# Design review: a minibinder for ATP synthase subunit delta

Target, ATP synthase subunit delta from Flavobacteriaceae (possibly a single domain): MGQRAAKRYAKAILNLAQEQKSMDKLLGDLSLIQNSITQSSELRSIFNSPVVKNKDKCAIAKAVFKNADDMLHKLFETLAENKRFNHLKWICQSYATQYNKLHHIREAHISSAVKLNDEAITTLKEKIKTITGDEAQVSTSTNEELIGGFILNLQDLQYDASLSGKLNKLKRNLHTR

Starting binder, 65 residues: MSKPQQIAVIITAAAILYAKYSGFDDIETLEYVVKVLKRHAKNNDGPFKDKYKIYKKMLKEAKKQ

Computed backbone of the complex, before any changes:
Amino acid sequence: MGQRAAKRYAKAILNLAQEQKSMDKLLGDLSLIQNSITQSSELRSIFNSPVVKNKDKCAIAKAVFKNADDMLHKLFETLAENKRFNHLKWICQSYATQYNKLHHIREAHISSAVKLNDEAITTLKEKIKTITGDEAQVSTSTNEELIGGFILNLQDLQYDASLSGKLNKLKRNLHTR
Amino acid sequence: MSKPQQIAVIITAAAILYAKYSGFDDIETLEYVVKVLKRHAKNNDGPFKDKYKIYKKMLKEAKKQ
Repeated sequence: MGQRAAKRYAKAILNLAQEQKSMDKLLGDLSLIQNSITQSSELRSIFNSPVVKNKDKCAIAKAVFKNADDMLHKLFETLAENKRFNHLKWICQSYATQYNKLHHIREAHISSAVKLNDEAITTLKEKIKTITGDEAQVSTSTNEELIGGFILNLQDLQYDASLSGKLNKLKRNLHTR
Repeated sequence: MSKPQQIAVIITAAAILYAKYSGFDDIETLEYVVKVLKRHAKNNDGPFKDKYKIYKKMLKEAKKQ
């Protein structure tokens, strides 16, 4: 019921934050809002009250969360206009869930034709951390059956980056000198 | 960044690292990356296609010099 509306609000915020490269900032702000509502019966009572004016709910949210991103202050205005301040906590929860779904790469395995050294593995770990925001387990193996290139396994998905055919022909030519 | 976008970036980074540690020069690296991205752009979502276009343009410009 209110969860469907909260999912739509959270998806819109996530999309805008992605375009503005502020998804991490918004996650922090929305997590603070969620925790504050969870820990304060007064805030919950205010935001859920049928007798507190929606204009006053908005003013209170802006005052309590004055350091939140301007996008969230506009969200408070929209929630007041639409009489949906009682959904604010669910919006915060849904944003975090949808954010975590985007960054849910926890395992990577590279099966390569040649052994990758520790420096390459470390560099890839750092790039995955930068991209996902989380530490991932990165492992490698050498696969002698690969002519060249590598195969990347991300969780249960496989991506082929092999150099099939080309390196096999080169090896034959060198052997026949 | 969506999961498909993350995957495209991760594969691109891995391909560049593999090429550089395998002794590829800059042109060979771009050719390899373009090939890998093209392979996945046909049957996958827009992020592979978007990265393919970027790296194909980079390869074209690198070959003019």

The site combined a hydrophobic strand surface on the target (Phe150, Leu154, Tyr159) with a neighbouring helix running from Glu119 to Thr132. The binder's first helix lay across both, while its second ran alongside target residues Asp160 to Leu163.

All structures and effects of sequence changes described here were computed, not measured. Each round was compared with the parent sequence, the best design up to that point.

## 1. K3F

K3F ranked far lower than the starting design. Binder Lys3, near the beginning of the first helix, had only grazed target Leu102, and with phenylalanine there the binder could not be placed reliably. So slight an original contact did not explain the drop.

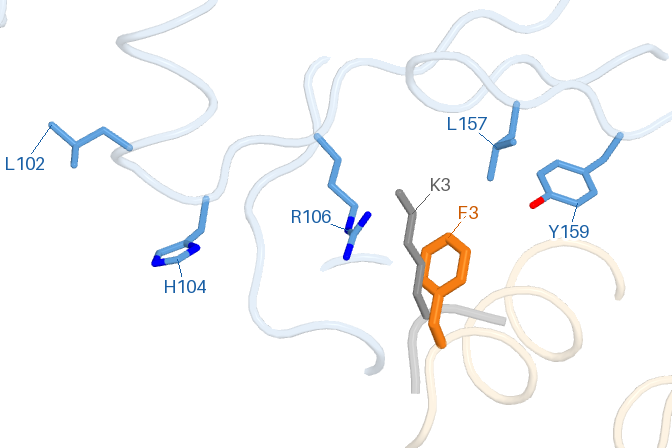
K3F near target Leu102, His104 and Leu157, with the old side chain in gray, the new one in orange and target residues in blue. Throughout, dashed lines are the polar contacts of just the one model drawn; some don't hold up in repeat predictions, and the text doesn't count them.

## 2. I7V + L17Y

I7V + L17Y ranked lower. In the first helix, Ile7 had rested on target Leu154 and Tyr159, and Leu17 on target Thr123 and Leu124. The variant had no dependable pose. Valine may have left a gap, or tyrosine may have crowded the target helix, but the effects could not be separated.

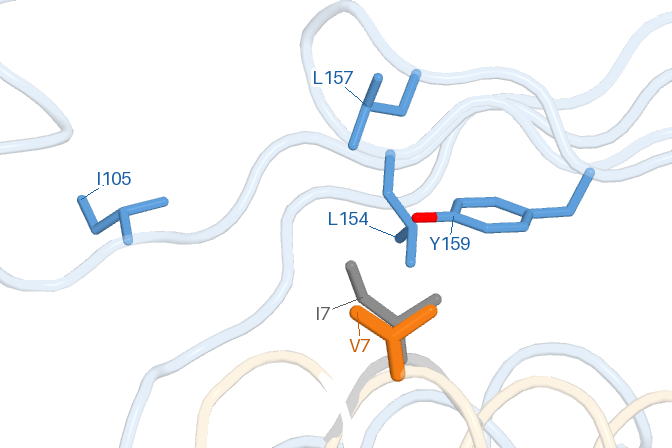
I7V beside target Ile105, Leu154, Leu157 and Tyr159.

## 3. I11Q

With I11Q, the design fell far down the ranking. Binder Ile11 had lain against the ring of target Tyr159, and the variant's placement was uncertain. A polar amide probably suited this greasy patch poorly, since burying it means shedding water without a ready hydrogen-bond partner.

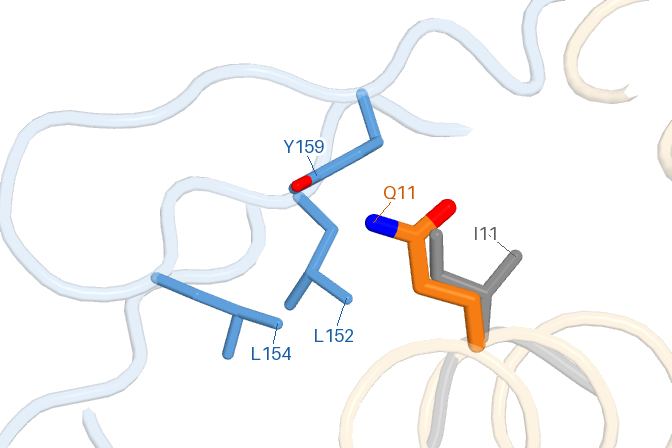
I11Q laid onto the parent's pose, with target Leu152, Leu154 and Tyr159.

## 4. L17A + P47A

L17A + P47A ranked much lower and gave no trustworthy complex. Alanine removed most of the side chain that had covered target Thr123 and Leu124, whereas Pro47, in the binder's third helix, had made no consistent target contact. Lost packing at position 17 was the likelier cause, although replacing proline could also have affected the fold.

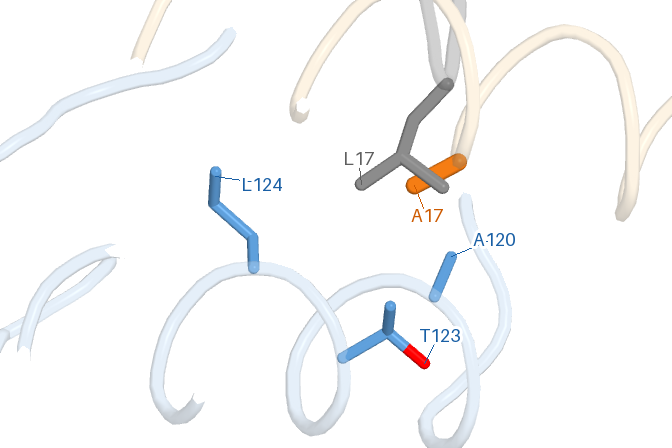
L17A facing target Ala120, Thr123 and Leu124.

## 5. Y18M

Y18M came in lower than the parent sequence, with its pose unresolved. Binder Tyr18 had nestled against target Val114, Gly149 and Phe150 and hydrogen-bonded to the Gly149 backbone. Methionine is hydrophobic but offers neither a flat ring nor a hydroxyl, so it probably replaced only part of what tyrosine supplied.

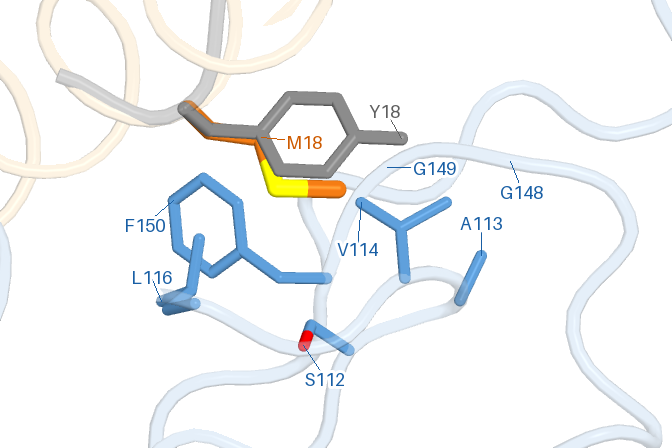
Y18M superimposed on the parent's pose, among target Val114, Leu116, Gly149 and Phe150.

## 6. A15Q

A15Q ranked far below the parent sequence. Binder Ala15 had sat directly against target Phe150, and no convincing arrangement emerged with glutamine. The longer, polar side chain probably did not fit where the first helix approached that ring so closely.

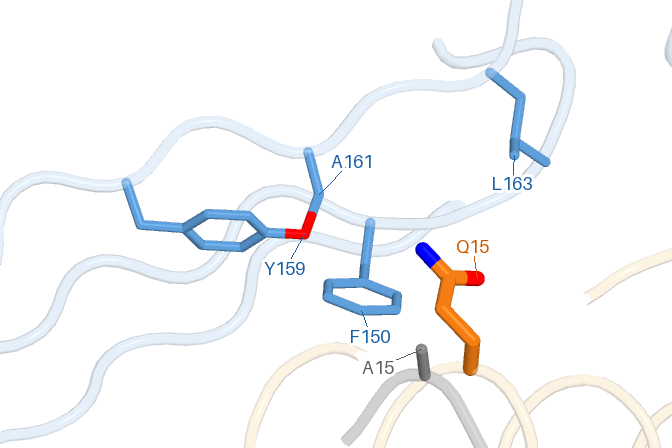
A15Q near target Phe150, Tyr159, Ala161 and Leu163.

## 7. R39Q

R39Q ranked higher and became the parent sequence. Arg39, in the binder's second helix, had packed against target Asp160, formed a salt bridge with it, and hydrogen-bonded to the backbones of Asp160 and Ser162. Gln39 kept only the bond to the Asp160 backbone.

The pose also shifted, bringing binder Leu17 onto target Ala120 and binder Tyr21 onto target Leu116. The shorter side chain may have let the first helix settle better, outweighing the lost charge pair.

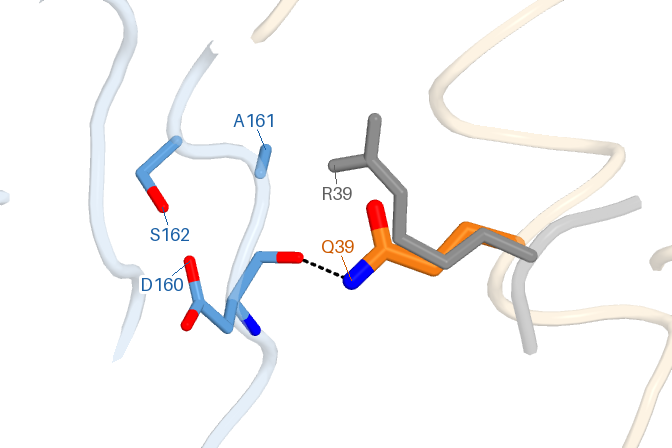
R39Q alongside target Asp160, Ala161 and Ser162.

## 8. P4T

P4T ranked about level with the parent sequence and was not kept. Neither proline nor threonine made a lasting target contact from this spot at the start of the first helix, consistent with the unchanged standing.

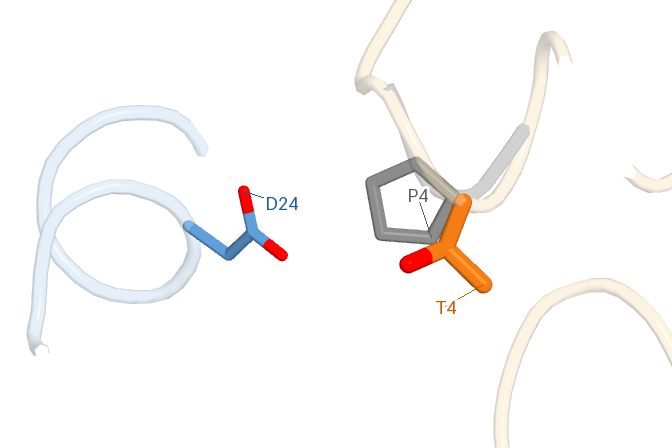
P4T near target Asp24, with the parent laid onto the new pose.

## 9. Q6L

Q6L ranked lower. Binder Gln6 had touched target Ile131, and leucine extended that contact to Ile105 and Thr132. However, the binder shifted, and its Leu17 lost contact with target Leu124. Extra hydrophobic packing at one end of the helix may have come at the expense of the fit farther along.

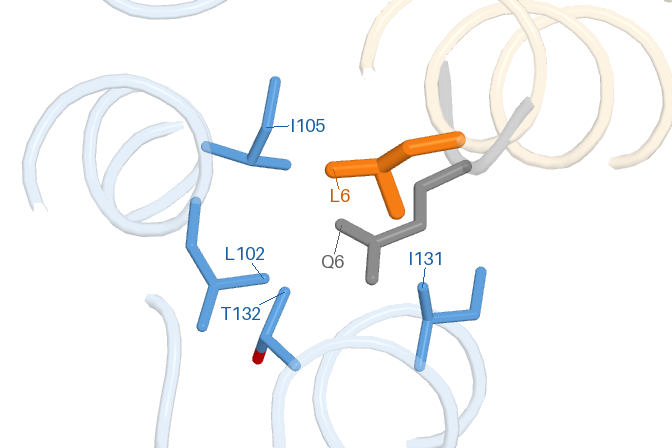
Q6L with target Leu102, Ile105, Ile131 and Thr132.

## 10. I27V

I27V left the ranking essentially unchanged, so the parent sequence stayed. Position 27, in the second helix, had no regular target contact with either side chain. Binder Lys35 came close to target Lys166, but this pairing of like charges carried no evident penalty.

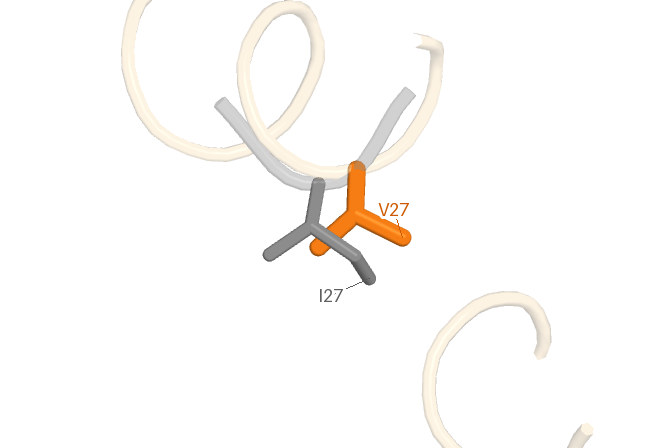
I27V, with no target residue near enough to be drawn.

## 11. K3F

K3F, now made on the design carrying Gln39, ranked higher and was carried forward. Lys3 had leaned on target His103. Phe3 lay against target Tyr99, His103, Ile105 and Leu157, and made a backbone hydrogen bond to Asn100. Its ring plausibly anchored the helix end on this aromatic and aliphatic surface.

The same swap had ranked far lower in round 1, and only R39Q distinguished the two parents. The pose shift that accompanied Gln39 may have brought this surface within reach.

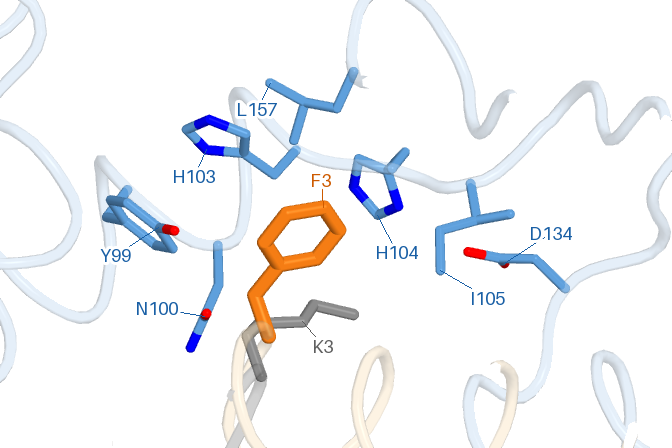
K3F among target Tyr99, Asn100, His103, Ile105 and Leu157.

## 12. Y32K

Y32K dropped far below the new parent sequence. Tyr32, in the binder's second helix, had covered target Phe150 and Leu163 and hydrogen-bonded to the Ala161 backbone. The lysine variant could not be positioned with confidence, probably because a flexible, charged side chain was a poor substitute for a ring on this nonpolar patch.

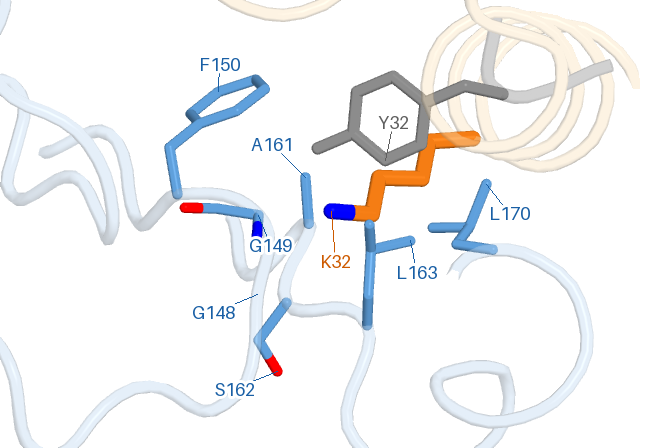
Y32K overlaid on the parent's pose, beside target Phe150, Ala161 and Leu163.

## 13. L17N + Y21F

L17N + Y21F also ranked far lower, leaving no reliable pose. Binder Leu17 had contacted target Ala120, Thr123 and Leu124, while Tyr21 had lain against target Leu116, Asn117 and Ala120 and hydrogen-bonded to Asn117. Asparagine put a polar group into a packing position, and phenylalanine removed a hydroxyl. Either or both could have been responsible.

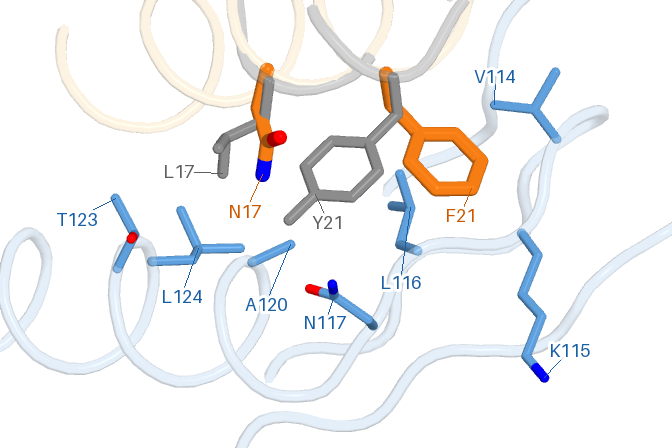
L17N + Y21F laid onto the parent's pose, with target Leu116, Asn117, Ala120, Thr123 and Leu124.

## 14. Q6K

Q6K ranked much the same as the parent sequence and was not adopted. Gln6 had rested on target Ile131 and Thr132. Lysine kept Thr132, hydrogen-bonded to the His103 backbone and formed a salt bridge with Asp134. Binder Phe3 moved its backbone hydrogen bond from target Asn100 to Tyr99, and binder Pro4 reached target Asp24.

The new polar contacts may simply have offset the lost Ile131 packing. Together with Q6L, this suggested that position 6 was more comfortable with a long polar side chain than with leucine.

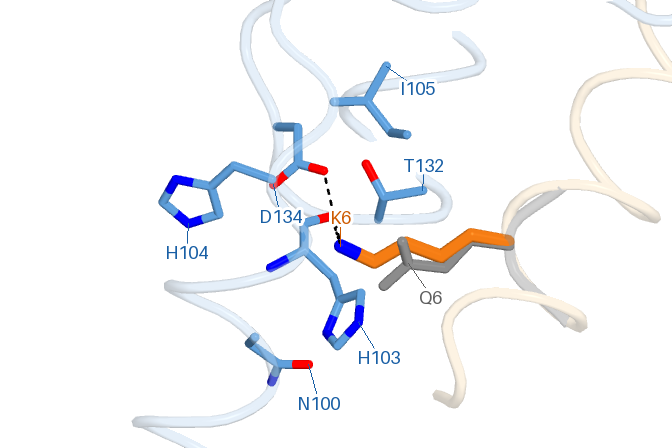
Q6K near target His103, Thr132 and Asp134, with the parent superimposed on the new pose.

## 15. I11L + Y32F

I11L + Y32F ranked higher, and both swaps entered the parent sequence. Where Ile11 had touched only target Tyr159, Leu11 also reached Phe150 and Leu152. Phe32 stayed on target Phe150 but gave up the Leu163 contact and the hydrogen bond to Ala161. Elsewhere, binder Lys20 gained a salt bridge with target Glu119.

Leucine's different branching may have filled the strand surface better, though neither swap was tested alone. Unlike the earlier glutamine and lysine, these replacements kept both positions hydrophobic.

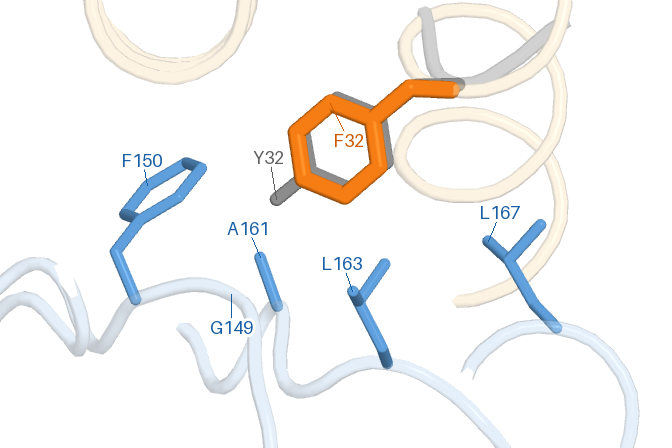
Y32F beside target Phe150, Ala161 and Leu163.

## 16. I10N

I10N ranked far lower, with no credible placement on the target. Binder Ile10 had fitted among target Ile105, Ile128 and Leu154, where the helix and strands met. Asparagine probably both underfilled this hydrophobic pocket and left its amide without partners.

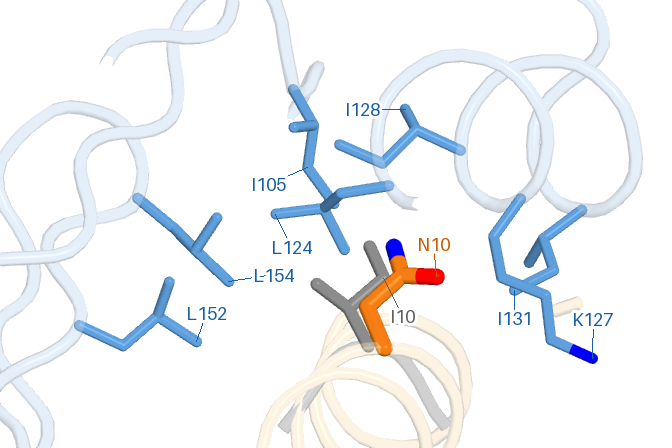
I10N overlaid on the parent's pose, amid target Ile105, Leu124, Ile128 and Leu154.

## The final design

The best design was that of round 15: MSFPQQIAVILTAAAILYAKYSGFDDIETLEFVVKVLKQHAKNNDGPFKDKYKIYKKMLKEAKKQ

It carried K3F + I11L + Y32F + R39Q, ranked far higher than the start, and had a confidently predicted interface.

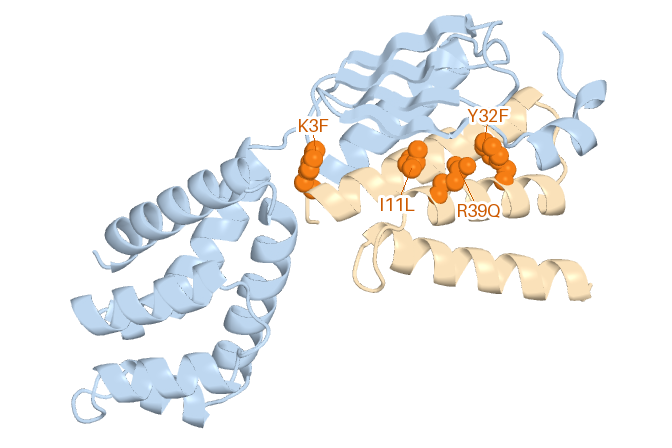
The final complex, with the target in pale blue, the binder in pale orange and the side chains that differ from the start as orange spheres.

## What this target wants

The predictions favored a continuous hydrophobic face on the binder's first helix. Ile7, Ile10 and Leu11 covered the target surface formed by Ile105, Ile128, Phe150, Leu152, Leu154 and Tyr159. A small alanine at position 15 and an aromatic ring at 32 met target Phe150, and Tyr18 supplied both packing and a hydrogen bond at target Gly149. Leu17 and Tyr21 covered the region around target Ala120. Every variant that replaced Leu17 ranked lower, though each included another swap.

At the edges, the predictions preferred glutamine to arginine at binder position 39, even though Gln39 showed no steady target contact in the final complex. Phenylalanine at position 3 was favored only with Gln39 present. Position 6 accepted glutamine or lysine, and positions 4 and 27 tolerated the modest changes tried.

The computed results argued against polar or charged replacements at binder positions 10, 11, 15 and 32, methionine at 18 and leucine at 6. Added contacts or salt bridges did not by themselves secure a higher rank, and the fit of the whole first helix appeared to matter more.